# Pairing a minibinder with an exposed strand of a DUF4468 protein

An exposed β-strand offers backbone hydrogen bonds that almost any sequence can make, so recognition also depends on suiting the charged, greasy and polar side chains along it. That is the problem posed by this site on a DUF4468 domain-containing protein from a Marinimicrobia bacterium. All structures and binding effects here are computational predictions, with no experiments behind them.

Target sequence: MRLIFILIFNSTVFLCAQGKWYLGNLKGVDELSIHIEIDSLQDKLWANRIMNYVELSLGQTKIRIDKEIPIPRLAVEIFIIDNNIDEVSSFMINYCLYNYALPDREYIKSVEDTLITKKFRIHKVYEKEILGQSTSASLHLDIEEAIIEHTSNFVEQWFRDNPFKQF

Starting 84-residue minibinder: MTIKVRVNRKQKKIVKILAQILMKVSSNSSFFFRFTFDKVKDDDDDEYEVTYVDKNSSDSGDLSSAVRSAVRALLRFLRFLRRQ

Structure prediction before any mutation:
């Protein structure tokens, strides 16, 4: 009886460690495209600088960056909100990875169905929102720092989700 | 200063709306803040980790201090409701 409880407890802990459907939302992400969107500005130089920061951080991974694929897509959306001009600006950053995902319920259906491609849907498998306020003088640097930090967090999660690809 | 609290989806929406309101009504250049809403990977719920970061490391004014105190109080209240 005690051995059975020990085995059940260990199996439960093991399943909880693996029990997240998709076990790492970034597992198997071997390629992606990067899209930088800046709502309030058409500044290509700044968008390119942000793109370069993201690409540099992703260079730590084995992810191939392919700008011709629509999915998986790492989308960085930047919104700047002026707070009536006292050298203060507000910003919002959406940092998302869109990928095909099969919810657990649809996975069960797809095992019974030969048209599995009808069951895959595009989901935000990684999602982080940032809202902040800074001076107009430091706004770009603060946004760049936030994006660098979040890309670093994305890379860290990618390694956790793909442990056999670290080497 | 950094405060982290776990919230559900409804609480996350409330904090986000409040953060947006605070950003619109606060024009004090001595007050800088950042909210990060990070969806926690957990199959059982739509749980988020809210991180509040204050960019100003020193007390710079009564208004900035009052706003930071109000934000801290809200986040502590949400933590109490969570019963972590």
């Amino acid at each position: 009886m005690r051995l059975i409880f020990i085995l059940i407890f260990n199996s439960t802990v093991f399943l909880c460690a693996q029990g997240k459907w998709y076990l790492g939302n970034l597992k198997g992400v071997d390629e992606l495209s990067i899209h930088i969107e800046i709502d309030s500005l058409q500044d290509k130089l700044w968008a390119n600088r942000i793109m370069n920061y993201v690409e540099l951080s992703l260079g730590q991974t084995k992810i191939r960056i392919d700008k011709e694929i629509p999915i998986p897509r790492l989308a960085v959306e930047i919104f700047i909100i002026d707070n009536n001009i006292d050298e203060v600006s507000s910003f919002m950053i959406n940092y998302c990875l869109y990928n095909y995902a099969l919810p657990d319920r649809e996975y069960i259906k797809s095992v019974e169905d030969t048209l599995i491609t009808k069951k895959f849907r595009i989901h935000k498998v990684y999602e982080k929102e940032i809202l902040g306020q800074s001076t107009s003088a430091s706004l770009h640097l603060d946004i760049e720092e936030a994006i660098i930090e979040h890309t670093s967090n994305f890379v860290e999660q990618w390694f956790r989700d793909n442990p056999f690809k670290q080497f | 200063m950094t405060i982290k609290v776990r919230v559900n989806r409804k609480q996350k929406k409330i904090v986000k709306i409040l953060a947006q309101i605070l950003m619109k009504v606060s024009s004090n250049s001595s007050f800088f803040f950042r909210f990060t809403f990070d969806k926690v990977k957990d199959d059982d719920d739509d749980e988020y980790e809210v991180t509040y970061v204050d960019k100003n490391s020193s007390d710079s004014g009564d208004l900035s201090s009052a706003v930071r105190s109000a934000v801290r109080a809200l986040l502590r209240f949400l933590r109490f409701l969570r019963r972590q």

The binder's second strand pairs F33, F35 and F37 with target Q133, L131 and E129. From its first helix, K12 and K16 form salt bridges with target E129, while M23 rests against the target strand. Each trial is compared with the parent, the best design up to that point.

## Trial 1: M23→T

The short version for M23→T: likely worse binding. The helix methionine lies against target S90, L131 and G132 and hydrogen-bonds to the Q133 backbone. Threonine yields no reliable complex, perhaps because it is too short to reach that surface.

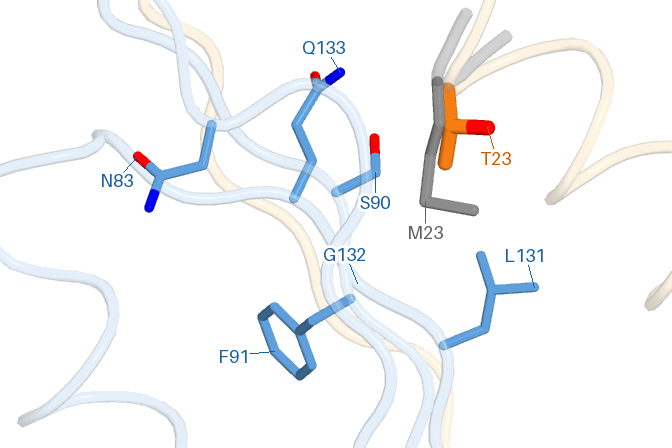
M23→T near target S90, L131 and Q133, with the old side chain gray, the new one orange and target residues blue. These views use one predicted model apiece and draw its polar contacts as dashes; some don't hold up in repeat predictions, and the text doesn't count them.

## Trial 2: M23→E

When introduced into this binder, M23→E is predicted to impair binding. Its placement is again uncertain. Glutamate restores some length, but a charge is presumably costly beside target L131.

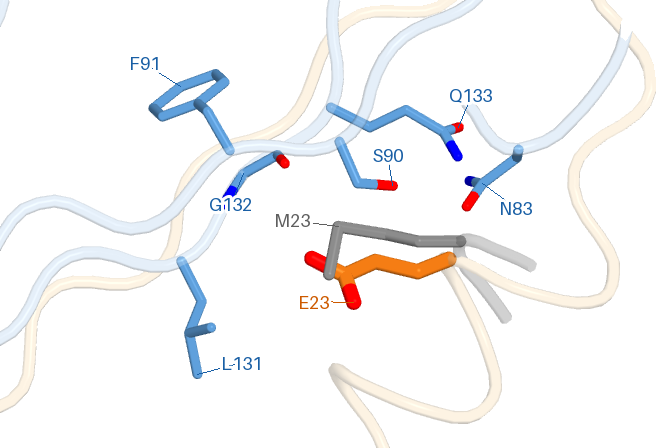
M23→E near target S90, L131 and G132.

## Trial 3: F32→D + F33→N + R34→A

Assessed together, F32→D + F33→N + R34→A underperform the parent in the model. The original residues cover target T135, S134, Q133 and I130, and R34 pairs with target E149. No dependable complex emerges, and the cause cannot be narrowed to one change.

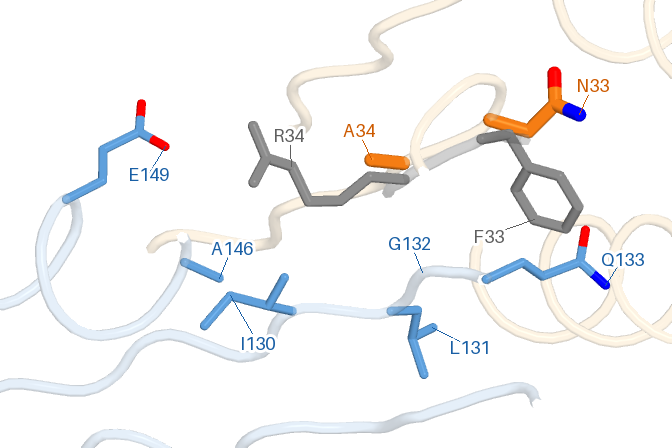
R34→A and F33→N near target I130, Q133 and E149.

## Trial 4: N28→K + R34→Q + S60→G

N28→K + R34→Q + S60→G probably makes no difference to binding, and the parent stays. Binder Q34 keeps the contact with target I130 but gives up the E149 salt bridge, which therefore looks dispensable. Loop positions 28 and 60 have little or no target contact either way.

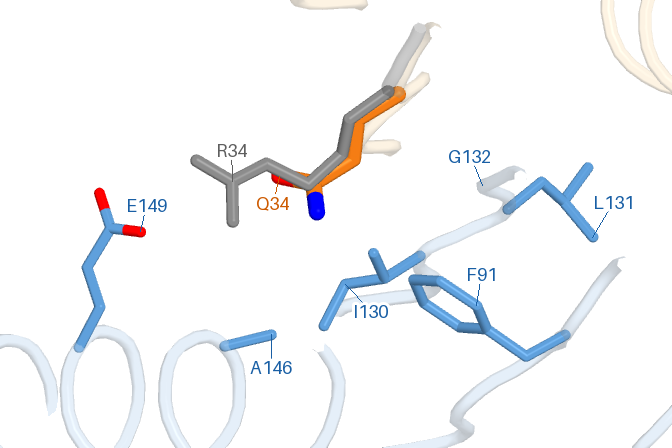
R34→Q near target I130 and E149.

## Trial 5: S27→R + R34→Q + F35→L

The short version for S27→R + R34→Q + F35→L: likely better binding, and all three carry forward. Where the loop serine only grazes the target, arginine reaches a salt bridge with target D82. Binder Q34 lies on target I130 and G132, L35 preserves the backbone pairing with L131, and K12 gains a bridge to E127. The arginine plausibly suits this acidic region, though its effect is not isolated.

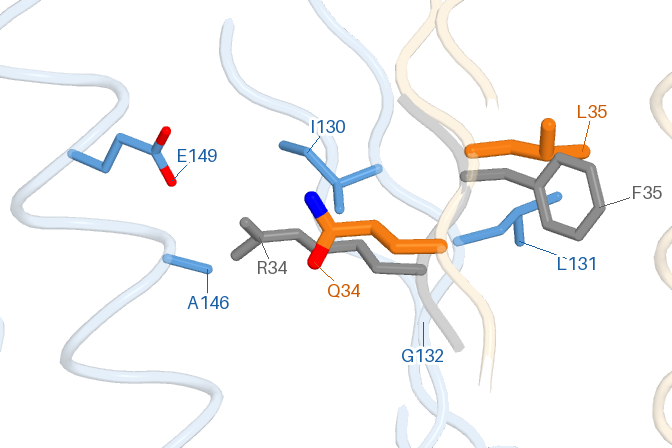
R34→Q and F35→L along target I130, L131 and G132.

## Trial 6: F32→Y

Introducing F32→Y is predicted to impair binding severely. The loop ring moves from target V88 and T135 to S134 and T135, and the binder's R27 and K12 lose their bridges to D82 and E127. The added hydroxyl may fit poorly here and shift the surrounding interface.

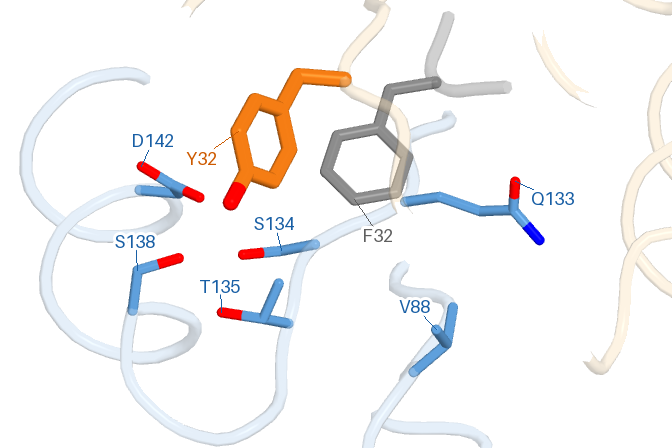
F32→Y near target V88, S134 and T135.

## Trial 7: F32→W + K41→I + D42→R

With F32→W + K41→I + D42→R, the modelled binder falls far below the parent. It has no trustworthy placement. Tryptophan may be too large for the space by target V88 and T135, but the other changes, at positions that only brush target L23, could contribute.

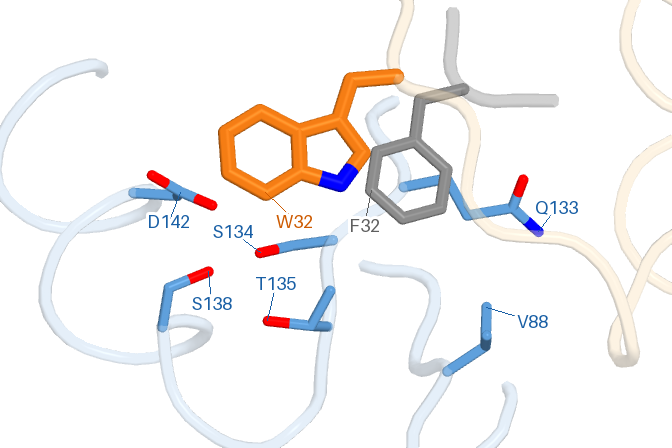
F32→W near target V88 and T135.

## Trial 8: K16→R + R27→H + F33→V

K16→R + R27→H + F33→V probably impairs binding greatly. The parent's residues bridge to target E129 and D82 and lie on Q133, whereas the variant cannot be placed reliably. Histidine, shorter and mostly neutral, would be a poor partner for D82, although any of the changes could be responsible.

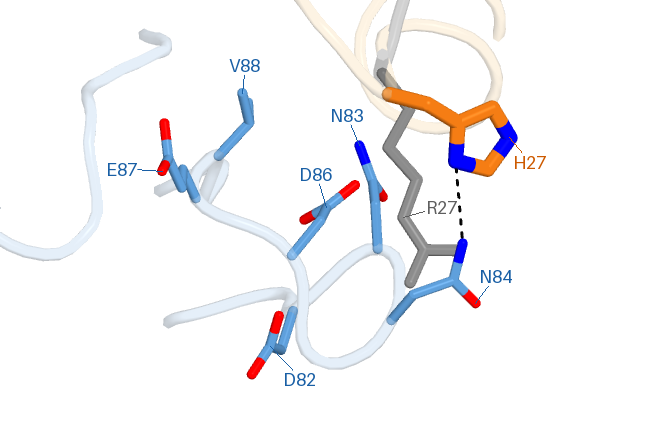
R27→H near target D82 and D86.

## Trial 9: M23→L + F31→Y + V40→T

The short version for M23→L + F31→Y + V40→T: likely much worse binding. No convincing complex forms. Binder M23 spans target L131 through Q133, while F31 and V40 have little or no contact. Suspicion thus falls on leucine, which is greasy but lacks methionine's flexible reach.

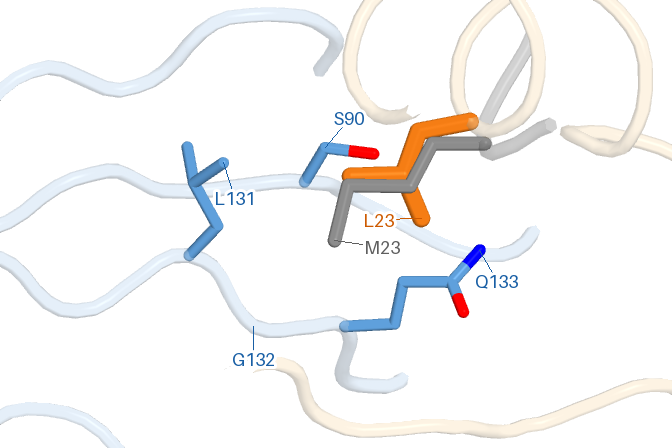
M23→L laid onto the parent's pose, near target L131, G132 and Q133.

## Trial 10: D38→N

Placed in the binder's pairing strand, D38→N is predicted to impair binding. Asparagine still touches target K128 but cannot form aspartate's salt bridge with it. A bridge gained between binder D44 and target R105 does not rescue the variant.

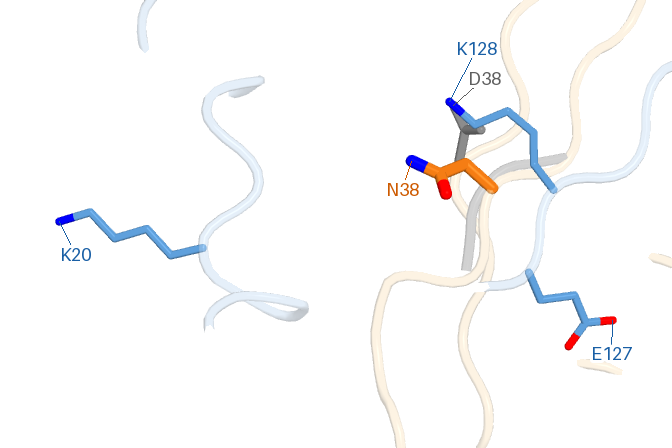
D38→N beside target K128 and E127.

## Trial 11: R6→F + M23→S + F37→H

Assessed as a set, R6→F + M23→S + F37→H underperform the parent badly in the prediction. The docking is unresolved. Binder R6 has no lasting contact, but M23 and F37 both cover target L131, so polar replacements may strip that leucine of its greasy partners.

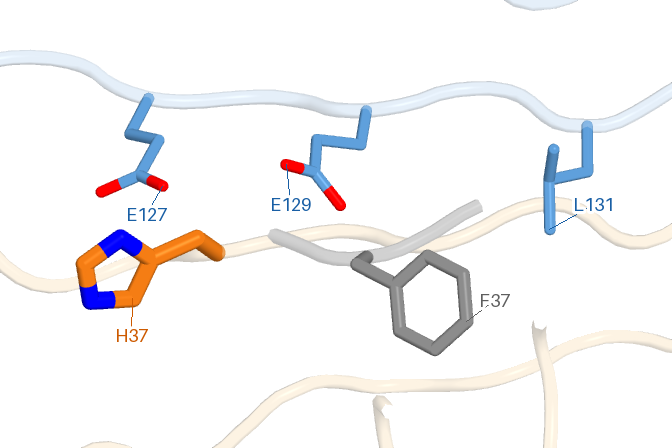
F37→H laid onto the parent's pose, near target E129 and L131.

## Trial 12: K16→Q + S26→D + Q34→E

K16→Q + S26→D + Q34→E probably weakens binding sharply. In the helix, Q16 trades the salt bridge with target E129 for a hydrogen bond, and D26 loses serine's bond to Q133. On the strand, E34 brings a like charge near target E149. Each change makes the binder more negative, which seems ill suited to these acidic neighbors.

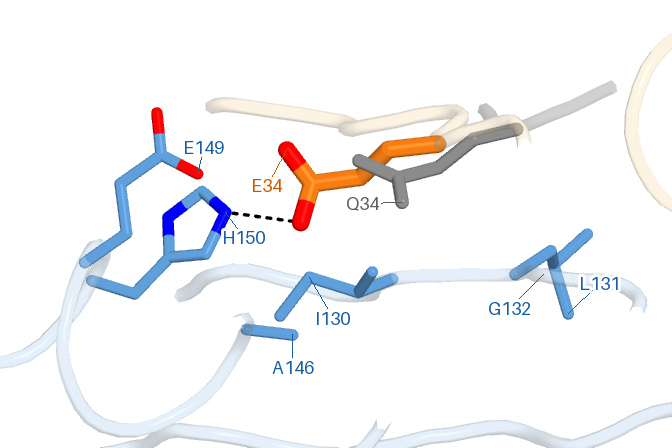
Q34→E near target I130 and E149.

## Trial 13: N28→K + F31→Y + F32→T

The short version for N28→K + F31→Y + F32→T: likely better binding, making this the new parent. Binder T32 settles on target Q133 and S134, leaving the ring's former partners V88 and T135. Binder Y31 gains a hydrogen bond to the Q133 backbone, and K28 just grazes D86. A compact polar residue at 32 may suit this end of the strand, but credit belongs to the set.

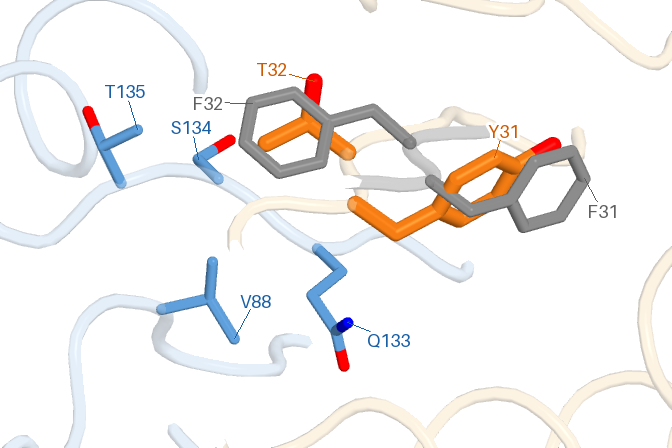
F32→T and F31→Y near target Q133 and S134.

## Trial 14: Q34→F

When introduced into this parent, Q34→F is expected to impair binding. Glutamine now rests on target F91, and phenylalanine keeps that contact while also reaching D142. A ring against a carboxylate may be unfavorable, but the contacts offer no firm explanation.

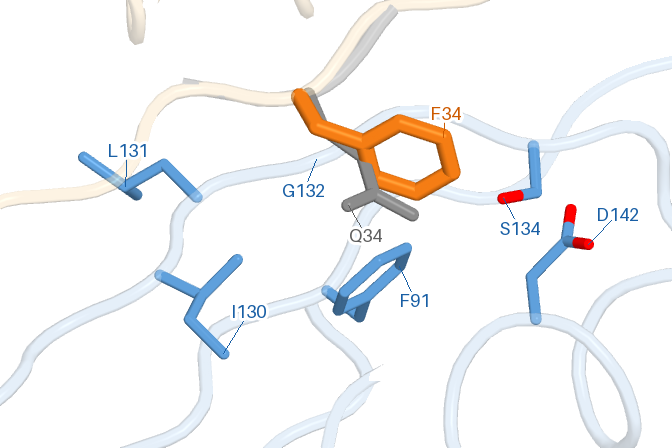
Q34→F near target F91 and D142.

## Trial 15: T32→D + L35→Y + K39→Y

Assessed in the model, T32→D + L35→Y + K39→Y leave the binder far behind the parent. No reliable complex remains. Binder T32 sits on target Q133 and S134, while L35 and K39 pair with the backbone of L131 and E127. Either the new charge or the added bulk could upset this arrangement.

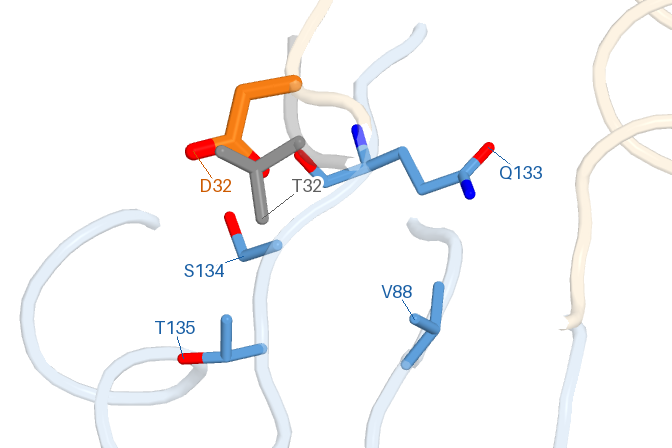
T32→D near target Q133 and S134.

## Trial 16: Y31→F + F33→Y + D38→E

Y31→F + F33→Y + D38→E probably impairs binding. Both aromatic positions keep their bonds to target Q133, so the bond from 31 needs no hydroxyl. Glutamate touches target K128 but loses the salt bridge. These small differences do not identify a cause.

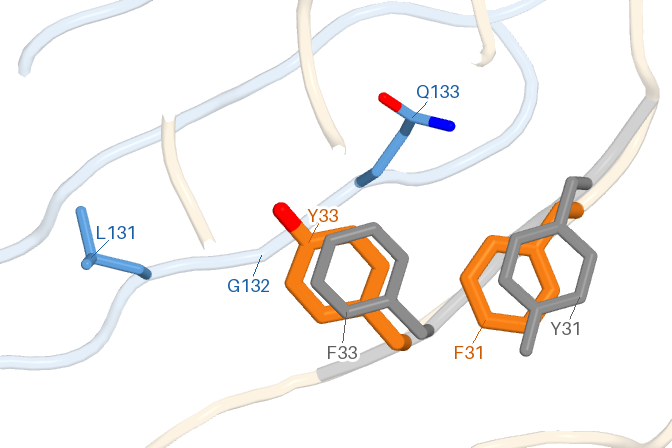
F33→Y and Y31→F near target Q133.

## Trial 17: K16→S + S30→A + K39→A

The short version for K16→S + S30→A + K39→A: likely much worse binding. Binder S16 loses the bridge to target E129 and hardly reaches L131. Binder A39 still pairs with target E127, and position 30 remains peripheral, so the loss of K16 is the likeliest cause.

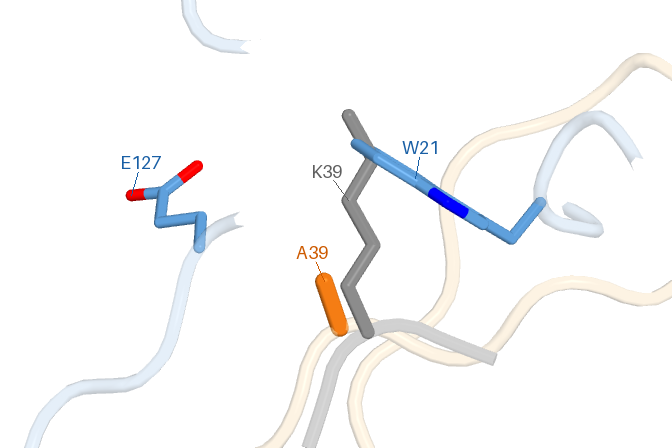
K39→A near target W21 and E127, with the parent laid onto the new pose.

## Trial 18: D38→T

When introduced into this binder, D38→T is predicted to improve binding, and it is kept. Threonine stays against target K128 without a salt bridge, and binder T36 gains contact with I130. The bridge is thus not essential, and its loss alone is unlikely to explain the asparagine result in the earlier parent. Threonine's β-branched preference for strands may be the advantage.

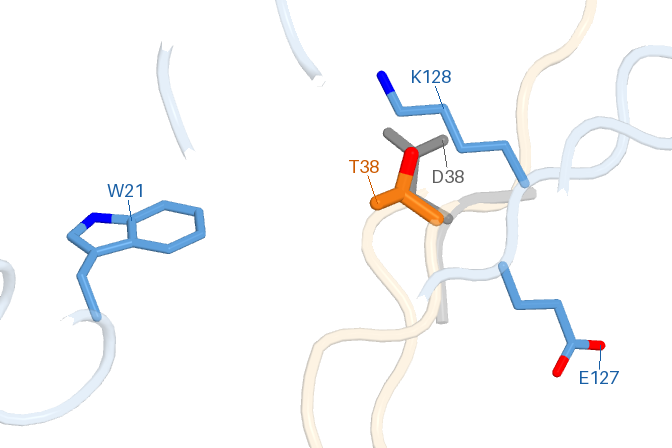
D38→T beside target K128 and E127.

## What this target wants from a binder

The best design carries S27→R + N28→K + F31→Y + F32→T + R34→Q + F35→L + D38→T. It is predicted to bind far better than the start, with a confidently modelled interface.

Final sequence: MTIKVRVNRKQKKIVKILAQILMKVSRKSSYTFQLTFTKVKDDDDDEYEVTYVDKNSSDSGDLSSAVRSAVRALLRFLRFLRRQ

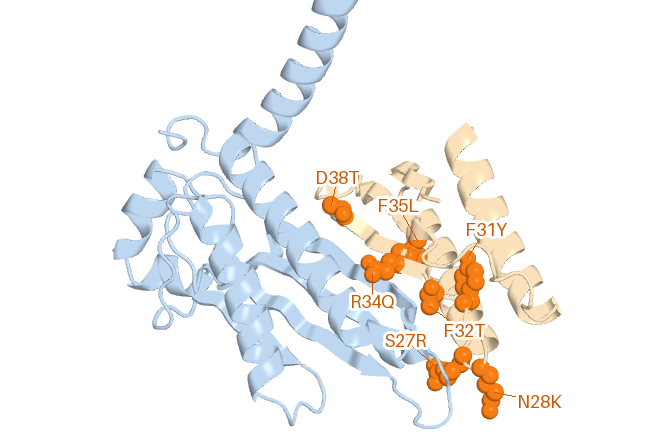
The final complex, with the target pale blue, the binder pale orange and side chains that differ from the start as orange spheres.

The predictions favor a strand that pairs binder positions 33, 35, 37 and 39 with target Q133, L131, E129 and E127. Phenylalanine is retained at 33 and 37, and leucine serves at 35. Between these, neutral polar side chains do well: glutamine at 34 against target F91 and threonine at 38 against K128.

On the helix, the models favor lysines at 12 and 16 facing target E129, serine at 26 bonding to Q133, and methionine at 23, where every replacement tried fares worse, alone or in combination. The loop does best with R27, finally resting on target D86, and Y31 and T32 beside Q133, though these arrive only in groups.

The predictions argue against enlarging the ring at 32, placing phenylalanine at 34, or using asparagine at 38. More tentatively, they discourage removing the charge at 16 or adding an acid near target E149.